Mutating an antibody Fv against a c-type cytochrome

Target, a c-type cytochrome from unclassified Betaproteobacteria (possibly one domain of it): MRQIGLIAVLAGLGWTPLVHAQAEAVLKKDGCLKCHSVSAEKDGPSYKSVATKYKGNKEAMGKLEGELKKGMVGDKKHAAFKGSDAELKQVVEYILSR

Starting Fv: VH: EVQLEQSGAELMKPGASVKISCKATGYTFTGHTMEWIKQRPGHSLEWIGEIEPYNGSTYYNEKVKGKVTFTADASSNTAYMQLSSLTSEDSAVYYCARVGLLGRYWGQGTTLTVSS VL: DIELTQSPATLSVTPGDSVSLSCRASQSVDFKLHWYQQKSHESPRLLIKYADNLLSGIPSRFSGSGSGTDFTLSINSVETEDFGVYFCQQRNDYPFTFGGGTKLDIK

Backbone model:
């Protein structure tokens, strides 16, 4: 029983590269990478700078998911996320982990 | 203050290659994407593509694939655009432009003339 | 490629006139439309980001509006330094195409 929990943790570690690949595919498919990159400022901020801005912010997930779904970041227009809620959560987790 | 200084005018023969430079000062060169834009006399602006100097990642307009190569040298804060197999259609002013949240900075342009 | 059609091609006005310049996209670009001014022998200058965001340092007589496929640049009370060519650019999809330009001439 305790070893089943360890196997599940190790299986979870095997999912990390797959989860990142899925998030990257969603970012590309939905056109996010036309305005953003991980490391460089483009029309929008780099994802690393977004992750830094929200470092330690426990409410960042819900805030960003809500803003991207609405198509508003703060009081500024932003492209609305068109995918599923699960995809949106994956993308926000990916961005905030950068 | 952000400045992009481009290399000087070029007079080239058809079939040759040329490399245009864009030296950046006043900001962290590797922190911003650089774009290249073409303007033929009496024509509109034409987006050629972009480079991320941090990792050398590029995106090219499909119309210029095989003609144009972007590189960036972080040690000299300089972006480069090489054009190959020159024709008269390549005669234009070429601009580099830095993309950013607070606006857009343009180089002064480099005039390329391709003449037989 | 997303085509941008600017009209009119040339607009002749007297200083003090108010004008509107049109940019029409072949498909929706959402709000991702920029306006540039290019004076003779100069690099383009960004005036407006994302349809209606006037950049710092640009005179308040400039404004932008529109979304989707139809966009307008407005200049209230044209001044002599405003003459030149105006371009729109979409940044919704690669390649980030420009319109053909509208030349603003003195009458």
């Amino acid at each position: 029983m305790r070893q089943i929990g360890l196997i599940a943790v190790l299986a979870g570690l095997g999912w990390t590269p797959l989860v990142h690949a899925q998030a990257e595919a969603v970012l590309k498919k939905d056109g996010c990478l036309k305005c953003h990159s991980v490391s460089a400022e483009k029309d929008g901020p780099s994802y690393k700078s977004v992750a830094t801005k929200y470092k330690g912010n426990k409410e960042a997930m819900g805030k960003l998911e809500g803003e991207l779904k609405k198509g508003m970041v703060g009081d500024k227009k932003h492209a609305a996320f068109k995918g599923s809620d699960a995809e949106l959560k994956q993308v926000v987790e990916y961005i905030l982990s950068r | 203050e952000v400045q992009l200084e481009q290399s000087g005018a070029e007079l080239m023969k058809p079939g040759a290659s040329v490399k245009i430079s864009c030296k950046a000062t006043g900001y962290t060169f590797t922190g911003h994407t650089m774009e290249w834009i073409k303007q033929r006399p009496g024509h509109s602006l034409e987006w050629i593509g972009e480079i991320e100097p941090y990792n050398g990642s590029t995106y090219y307009n499909e119309k210029v694939k095989g003609k144009v190569t972007f590189t960036a040298d972080a040690s000299s804060n300089t972006a480069y655009m090489q054009l190959s197999s020159l024709t008269s259609e390549d005669s234009a002013v070429y601009y580099c432009a830095r993309v950013g949240l607070l606006g857009r900075y343009w180089g002064q342009g480099t005039t390329l003339t391709v003449s037989s | 490629d997303i085509e941008l059609t600017q009209s009119p091609a040339t607009l002749s006005v007297t200083p003090g006139d108010s004008v509107s310049l049109s940019c029409r996209a072949s498909q929706s670009v959402d709000f991702k439309l920029h306006w540039y001014q290019q004076k003779s022998h100069e690099s383009p200058r960004l005036l407006i980001k994302y349809a209606d965001n006037l950049l710092s340092g640009i005179p308040s007589r400039f404004s932008g509006s529109g979304s989707g496929t139809d966009f307008t640049l407005s200049i209230n009370s044209v001044e002599t330094e405003d003459f030149g060519v105006y371009f729109c650019q979409q940044r919704n999809d690669y390649p980030f195409t420009f319109g053909g330009g509208t030349k603003l001439d003195i009458k």

The site comprises target L33, K34 and C35, which are helical, and loop residues S37, S39 to P45 and K77 to A79. Antibody residues are marked VH or VL and numbered sequentially along each chain; unmarked residues are the target's. All structures here are models, and every effect on binding is computed, not measured. Each mutant is built on and compared with the current lead, initially the starting Fv.

Mutant 1. Q: What happens with VL F to A at position 31 and VL Y to N at position 94? A: Predicted affinity is far lower. In the starting Fv, VL F31 in CDR-L1 rests against K77, H78 and A79, while VL Y94 in CDR-L3 lies against K34 and hydrogen-bonds to K42. Removing both rings probably costs too much contact surface, but the mutant cannot be placed reliably on the target, so its contacts are unknown.

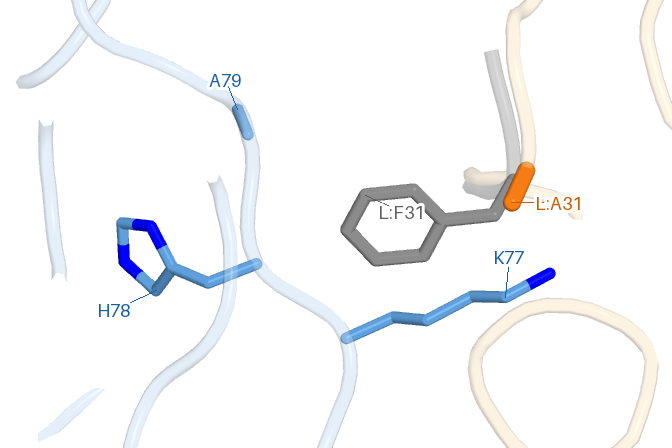
VL F to A at position 31 beside K77, H78 and A79, with the old side chain gray, the new one orange and target residues blue. Dashes in these pictures mark polar contacts in a single prediction; the description keeps to bonds found in a majority of the models.

Mutant 2. Q: What about VL N to D at position 92 with VL Y to W at position 94? A: This mutant is predicted to bind better and becomes the current lead. VL W94 gives up the hydrogen bond to K42 but covers L33 as well as K34. Position 92 only grazes K34 either way, and VL R91 loses its packing against D43. The broader ring may help, as may added negative charge near a lysine.

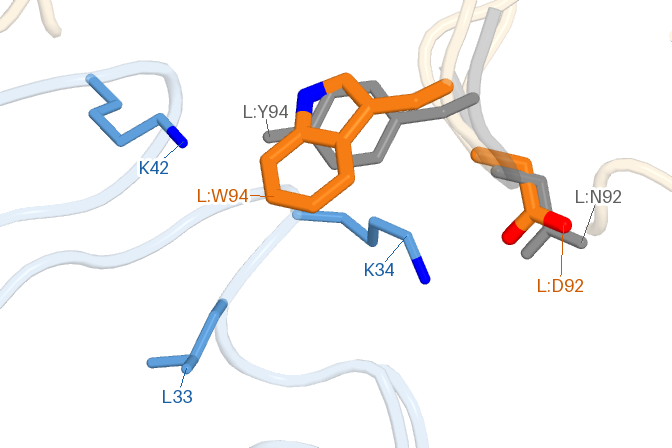
VL Y to W at position 94 and N to D at position 92, with L33, K34 and K42.

Mutant 3. Q: How does VH Y to F at position 54 fare with VL D to S at position 93? A: The modelled interface deteriorates. VH F54 in CDR-H2 sits against S39 as tyrosine did, but VL S93 loses the aspartate's packing and salt bridge with K34. That missing charge pair is the likelier cause.

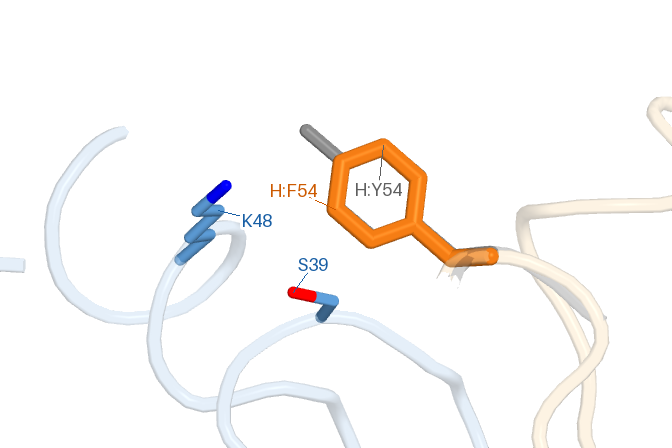
VH Y to F at position 54, near S39 and K48.

Mutant 4. Q: What follows from VH Y to M at position 54 and VL F to S at position 96? A: The pair is predicted to be neutral, so the current lead stays. The rings' contacts with S39 and K34, respectively, disappear, while VL R91 settles against D43 again. Either the rings contribute little or the regained contact compensates.

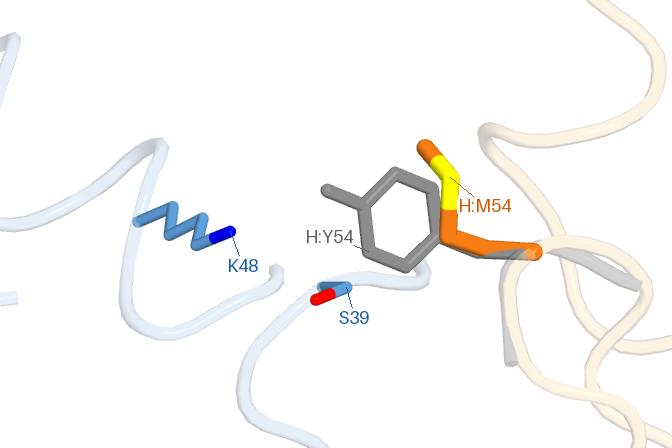
VH Y to M at position 54, near S39 and K48.

Mutant 5. Q: What do VL F to E at position 31 and VL K to L at position 32 do? A: They come out behind in the prediction. VL E31 keeps contact with K77 and adds a salt bridge to it, but leaves H78. VL L32 loses the lysine's faint touch on A79. A charge pair seems a poor substitute for the ring, though either mutation could contribute.

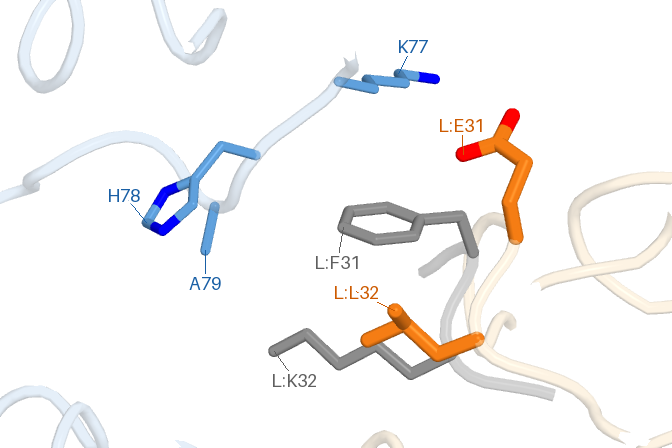
VL F to E at position 31 and K to L at position 32, with K77, H78 and A79.

Mutant 6. Q: And VH G to R at position 31 with VL F to H at position 96? A: Predicted affinity is about the same, and neither is kept. VH position 31 in CDR-H1 bonds to E41 backbone to backbone, which arginine can do too. VL H96 only brushes K34, where phenylalanine lay against it, and VL R91 regains its packing on D43.

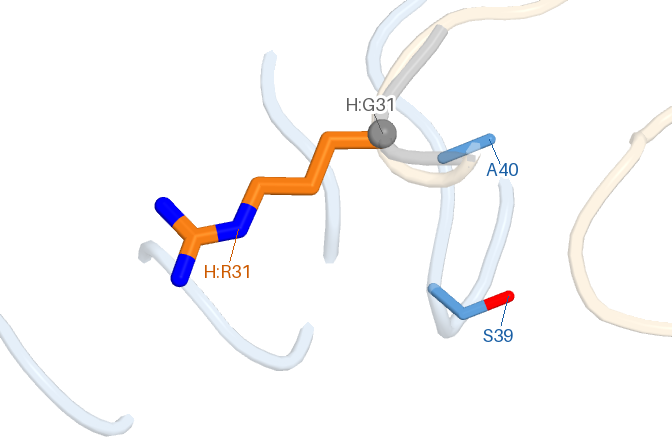
VH G to R at position 31, near S39 and A40.

Mutant 7. Q: What if VH G to R at position 31 is paired with VL F to Q at position 31? A: The mutant is predicted to bind worse. VH R31 again preserves the bond to E41, but VL Q31 loses H78 and hardly reaches K77. Since the arginine appears tolerated in mutant 6, losing the VL ring is the more plausible cause.

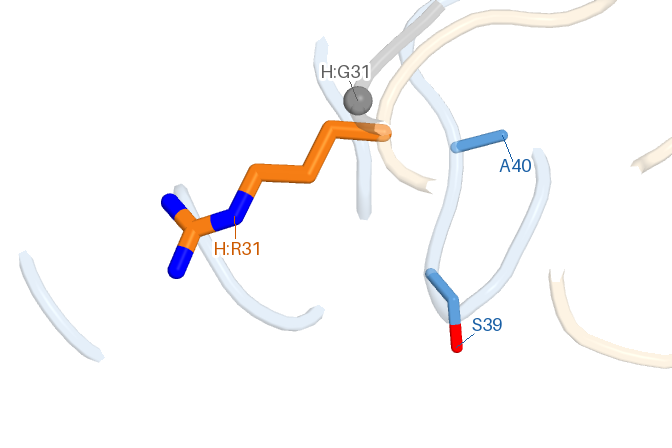
VH G to R at position 31, with S39 and A40.

Mutant 8. Q: What is the effect of VH E to D at position 50 with VL F to Y at position 31? A: The combination is predicted to be deleterious. VH D50 in CDR-H2 loses glutamate's salt bridge to K42, probably because it is one carbon shorter. VL Y31 stays against K77 and H78 and adds a hydrogen bond to the A79 backbone, yet the pair still falls short.

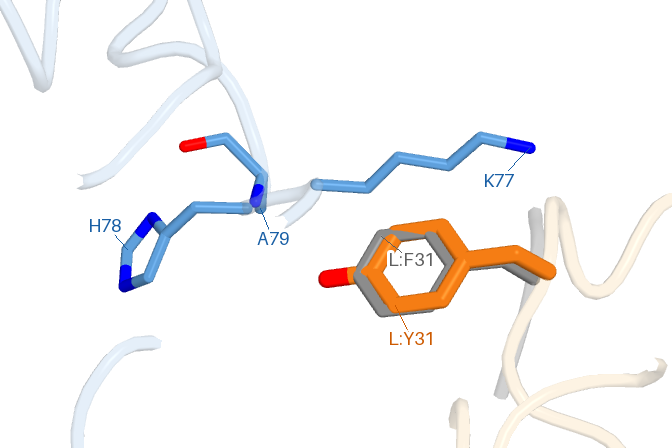
VL F to Y at position 31, with K77, H78 and A79.

Mutant 9. Q: How do VH T to P at position 33 and VH Y to F at position 54 perform? A: Predicted affinity is lower. Proline, which has no amide hydrogen, touches K42 but loses the backbone hydrogen bond to E41; VH F54 keeps S39. Elsewhere, VH H32 bonds to the E41 backbone, VH R104 and VL R91 gain contacts with D43, and VL F96 leaves K34. The broken backbone pairing may outweigh those gains, although VH F54 is also in mutant 3 and could contribute.

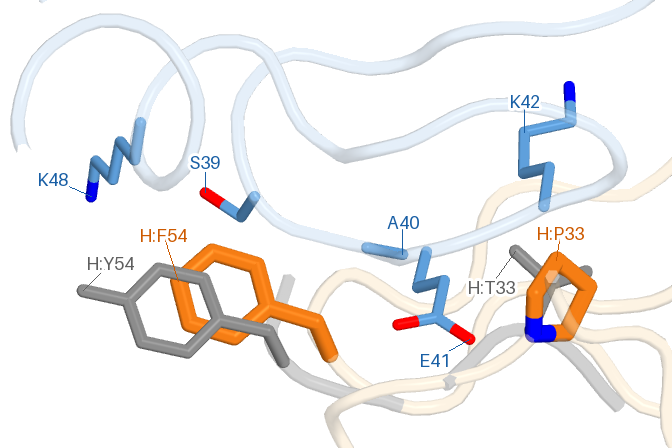
VH T to P at position 33 and Y to F at position 54, with S39, E41 and K42.

Mutant 10. Q: What comes of VL F to Y at position 31 with VL Y to K at position 50? A: This one comes out behind in the prediction. VL Y31 keeps H78 and bonds to the A79 backbone but slips off K77. VL K50 in CDR-L2 loses a marginal contact with D43, which VL R91 now lies against. The reduced cover of K77 may matter, but the two mutations cannot be separated.

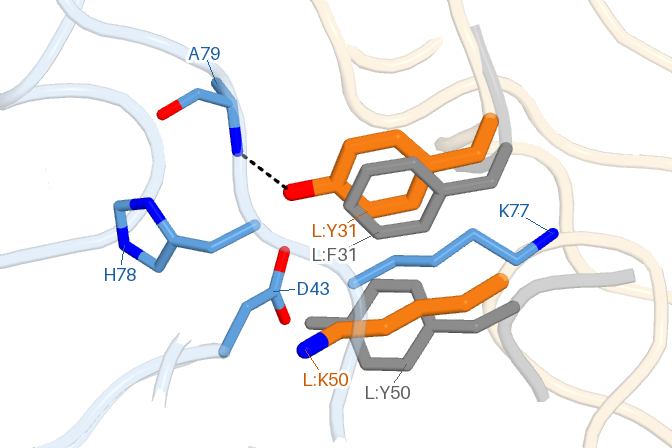
VL F to Y at position 31 and Y to K at position 50, with D43, K77, H78 and A79.

Mutant 11. Q: What about VH L to M at position 101 with VL F to Y at position 31? A: The modelled interface deteriorates. VH M101 in CDR-H3 retains leucine's backbone hydrogen bond to E41 and its packing against E41, G44 and P45. VL Y31 retains K77 and H78 and bonds to the H78 and A79 backbone. These contacts do not explain the loss, but three setbacks with VL Y31 suggest its hydroxyl is unhelpful.

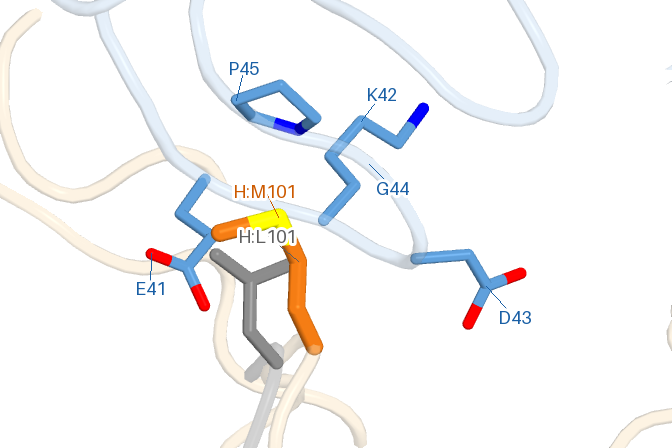
VH L to M at position 101, with E41, G44 and P45.

Mutant 12. Q: What results from VH H to F at position 32 and VH L to V at position 101? A: Predicted affinity is higher, making this the current lead. VH F32 stays against E41 without histidine's hydrogen bond. VH V101 keeps all of leucine's contacts and adds a backbone-to-backbone hydrogen bond with K42. The shorter side chain may let the main chains approach more closely, though VH F32 may share the credit.

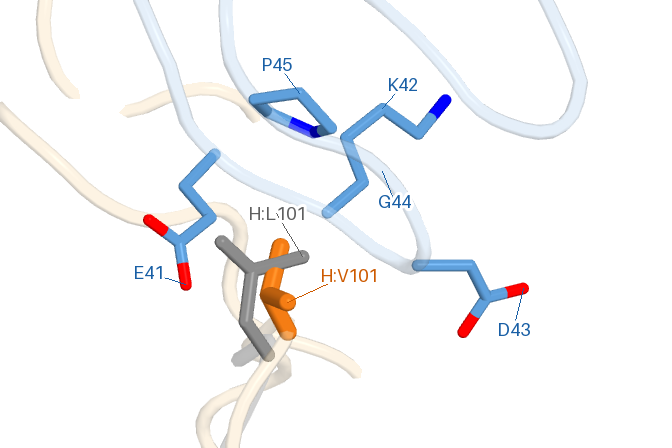
VH L to V at position 101, with target residues E41 to P45.

Mutant 13. Q: How does the Fv respond to VL F to D at position 31 and VL D to G at position 93? A: It is predicted to bind far worse. VL D31 loses H78 and only skims K77, while VL G93 cannot form the salt bridge to K34. VH R104 and VL R91 gain contacts with D43, apparently too little to offset weakening two separate patches.

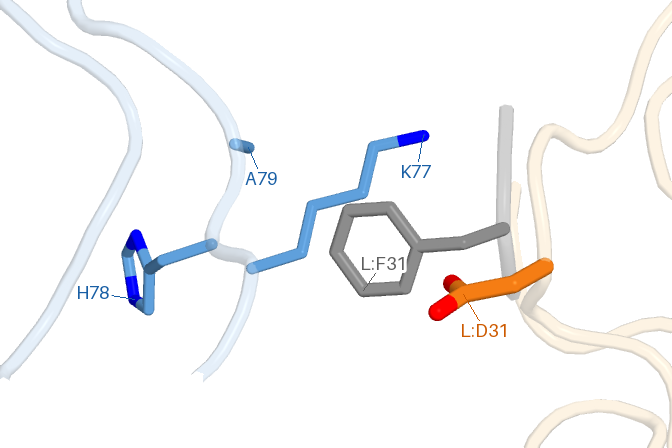
VL F to D at position 31, with K77, H78 and A79.

Mutant 14. Q: What happens with VH T to N at position 33 and VL Y to R at position 50? A: The prediction is essentially unchanged, and the current lead stands. VH N33 keeps threonine's backbone bond to E41 and its contact with K42. VL R50 trades glancing contacts with D43 and K77 for a hydrogen bond to the K77 backbone, and VL D93 gains packing against K34. These additions bring no evident net benefit.

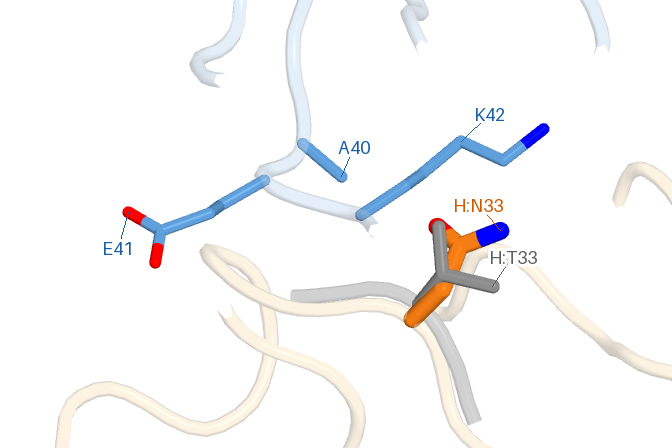
VH T to N at position 33, with A40, E41 and K42.

Mutant 15. Q: What do VL F to H at position 31 and VL D to E at position 93 bring? A: The pair is predicted to be deleterious. VL H31 still lies against K77 and H78, though with a more polar ring. VL E93 keeps the negative charge yet loses the salt bridge to K34, suggesting that side-chain length matters here too.

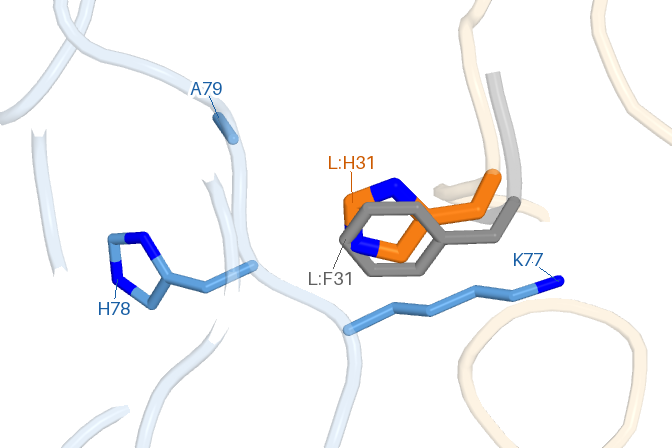
VL F to H at position 31, with K77, H78 and A79.

Mutant 16. Q: What about VH T to V at position 33 with VH Y to L at position 54? A: This mutant comes out ahead in the prediction and becomes the current lead. VH V33 preserves the backbone bond to E41 and the contact with K42, while VH L54 only grazes S39. No new contact explains the gain. Replacing threonine's hydroxyl with a methyl may suit the hydrocarbon stem of K42, but neither mutation is tested alone.

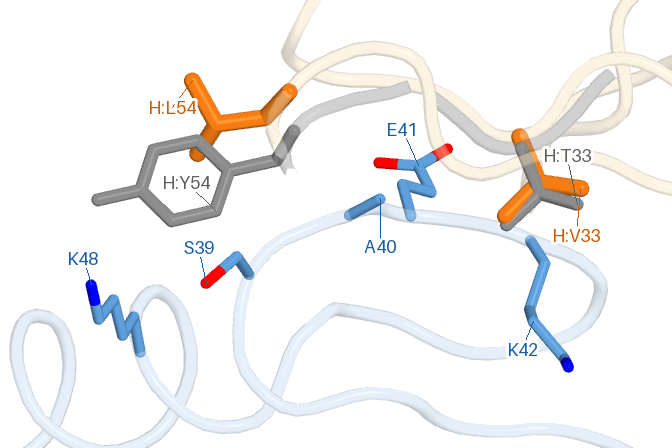
VH T to V at position 33 and Y to L at position 54, with S39, E41 and K42.

Mutant 16 is the best design overall, predicted to bind far better than the starting Fv, with a confidently modelled interface. It carries VH F32, V33, L54 and V101, and VL D92 and W94.

Final Fv: VH: EVQLEQSGAELMKPGASVKISCKATGYTFTGFVMEWIKQRPGHSLEWIGEIEPLNGSTYYNEKVKGKVTFTADASSNTAYMQLSSLTSEDSAVYYCARVGVLGRYWGQGTTLTVSS VL: DIELTQSPATLSVTPGDSVSLSCRASQSVDFKLHWYQQKSHESPRLLIKYADNLLSGIPSRFSGSGSGTDFTLSINSVETEDFGVYFCQQRDDWPFTFGGGTKLDIK

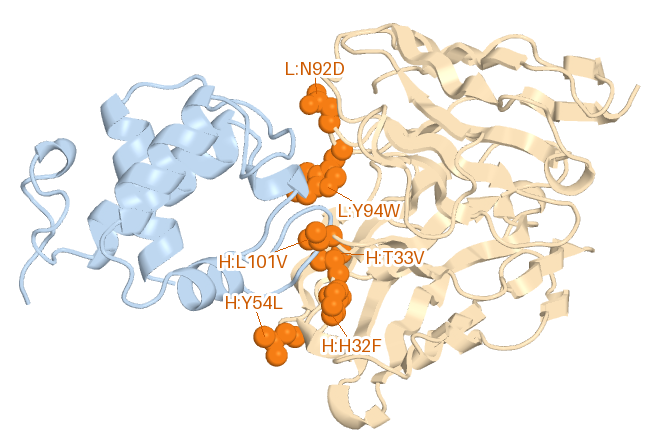
The final complex, with the target pale blue, the Fv pale orange and side chains that differ from the start as orange spheres.

What does this target want? The predictions favor main-chain hydrogen bonds from VH positions 31, 33 and 101 to the E41 and K42 loop, surrounded by nonpolar side chains: F at VH 32 and compact V at VH 33, 99 and 101. They favor F at VL 31 against K77 to A79, and W at VL 94 over L33 and K34. Salt bridges complete the modelled interface: VH E50 with K42, VL D52 with K77, VL R91 with D43 and VL D93 with K34. VH positions 31 and 54 and VL position 96 appear more forgiving.

Because the mutations come in pairs, single-residue lessons remain inferences. Even so, the predictions argue against proline at VH 33, shortening VH E50, and replacing VL F31 or VL D93, even with close chemical relatives.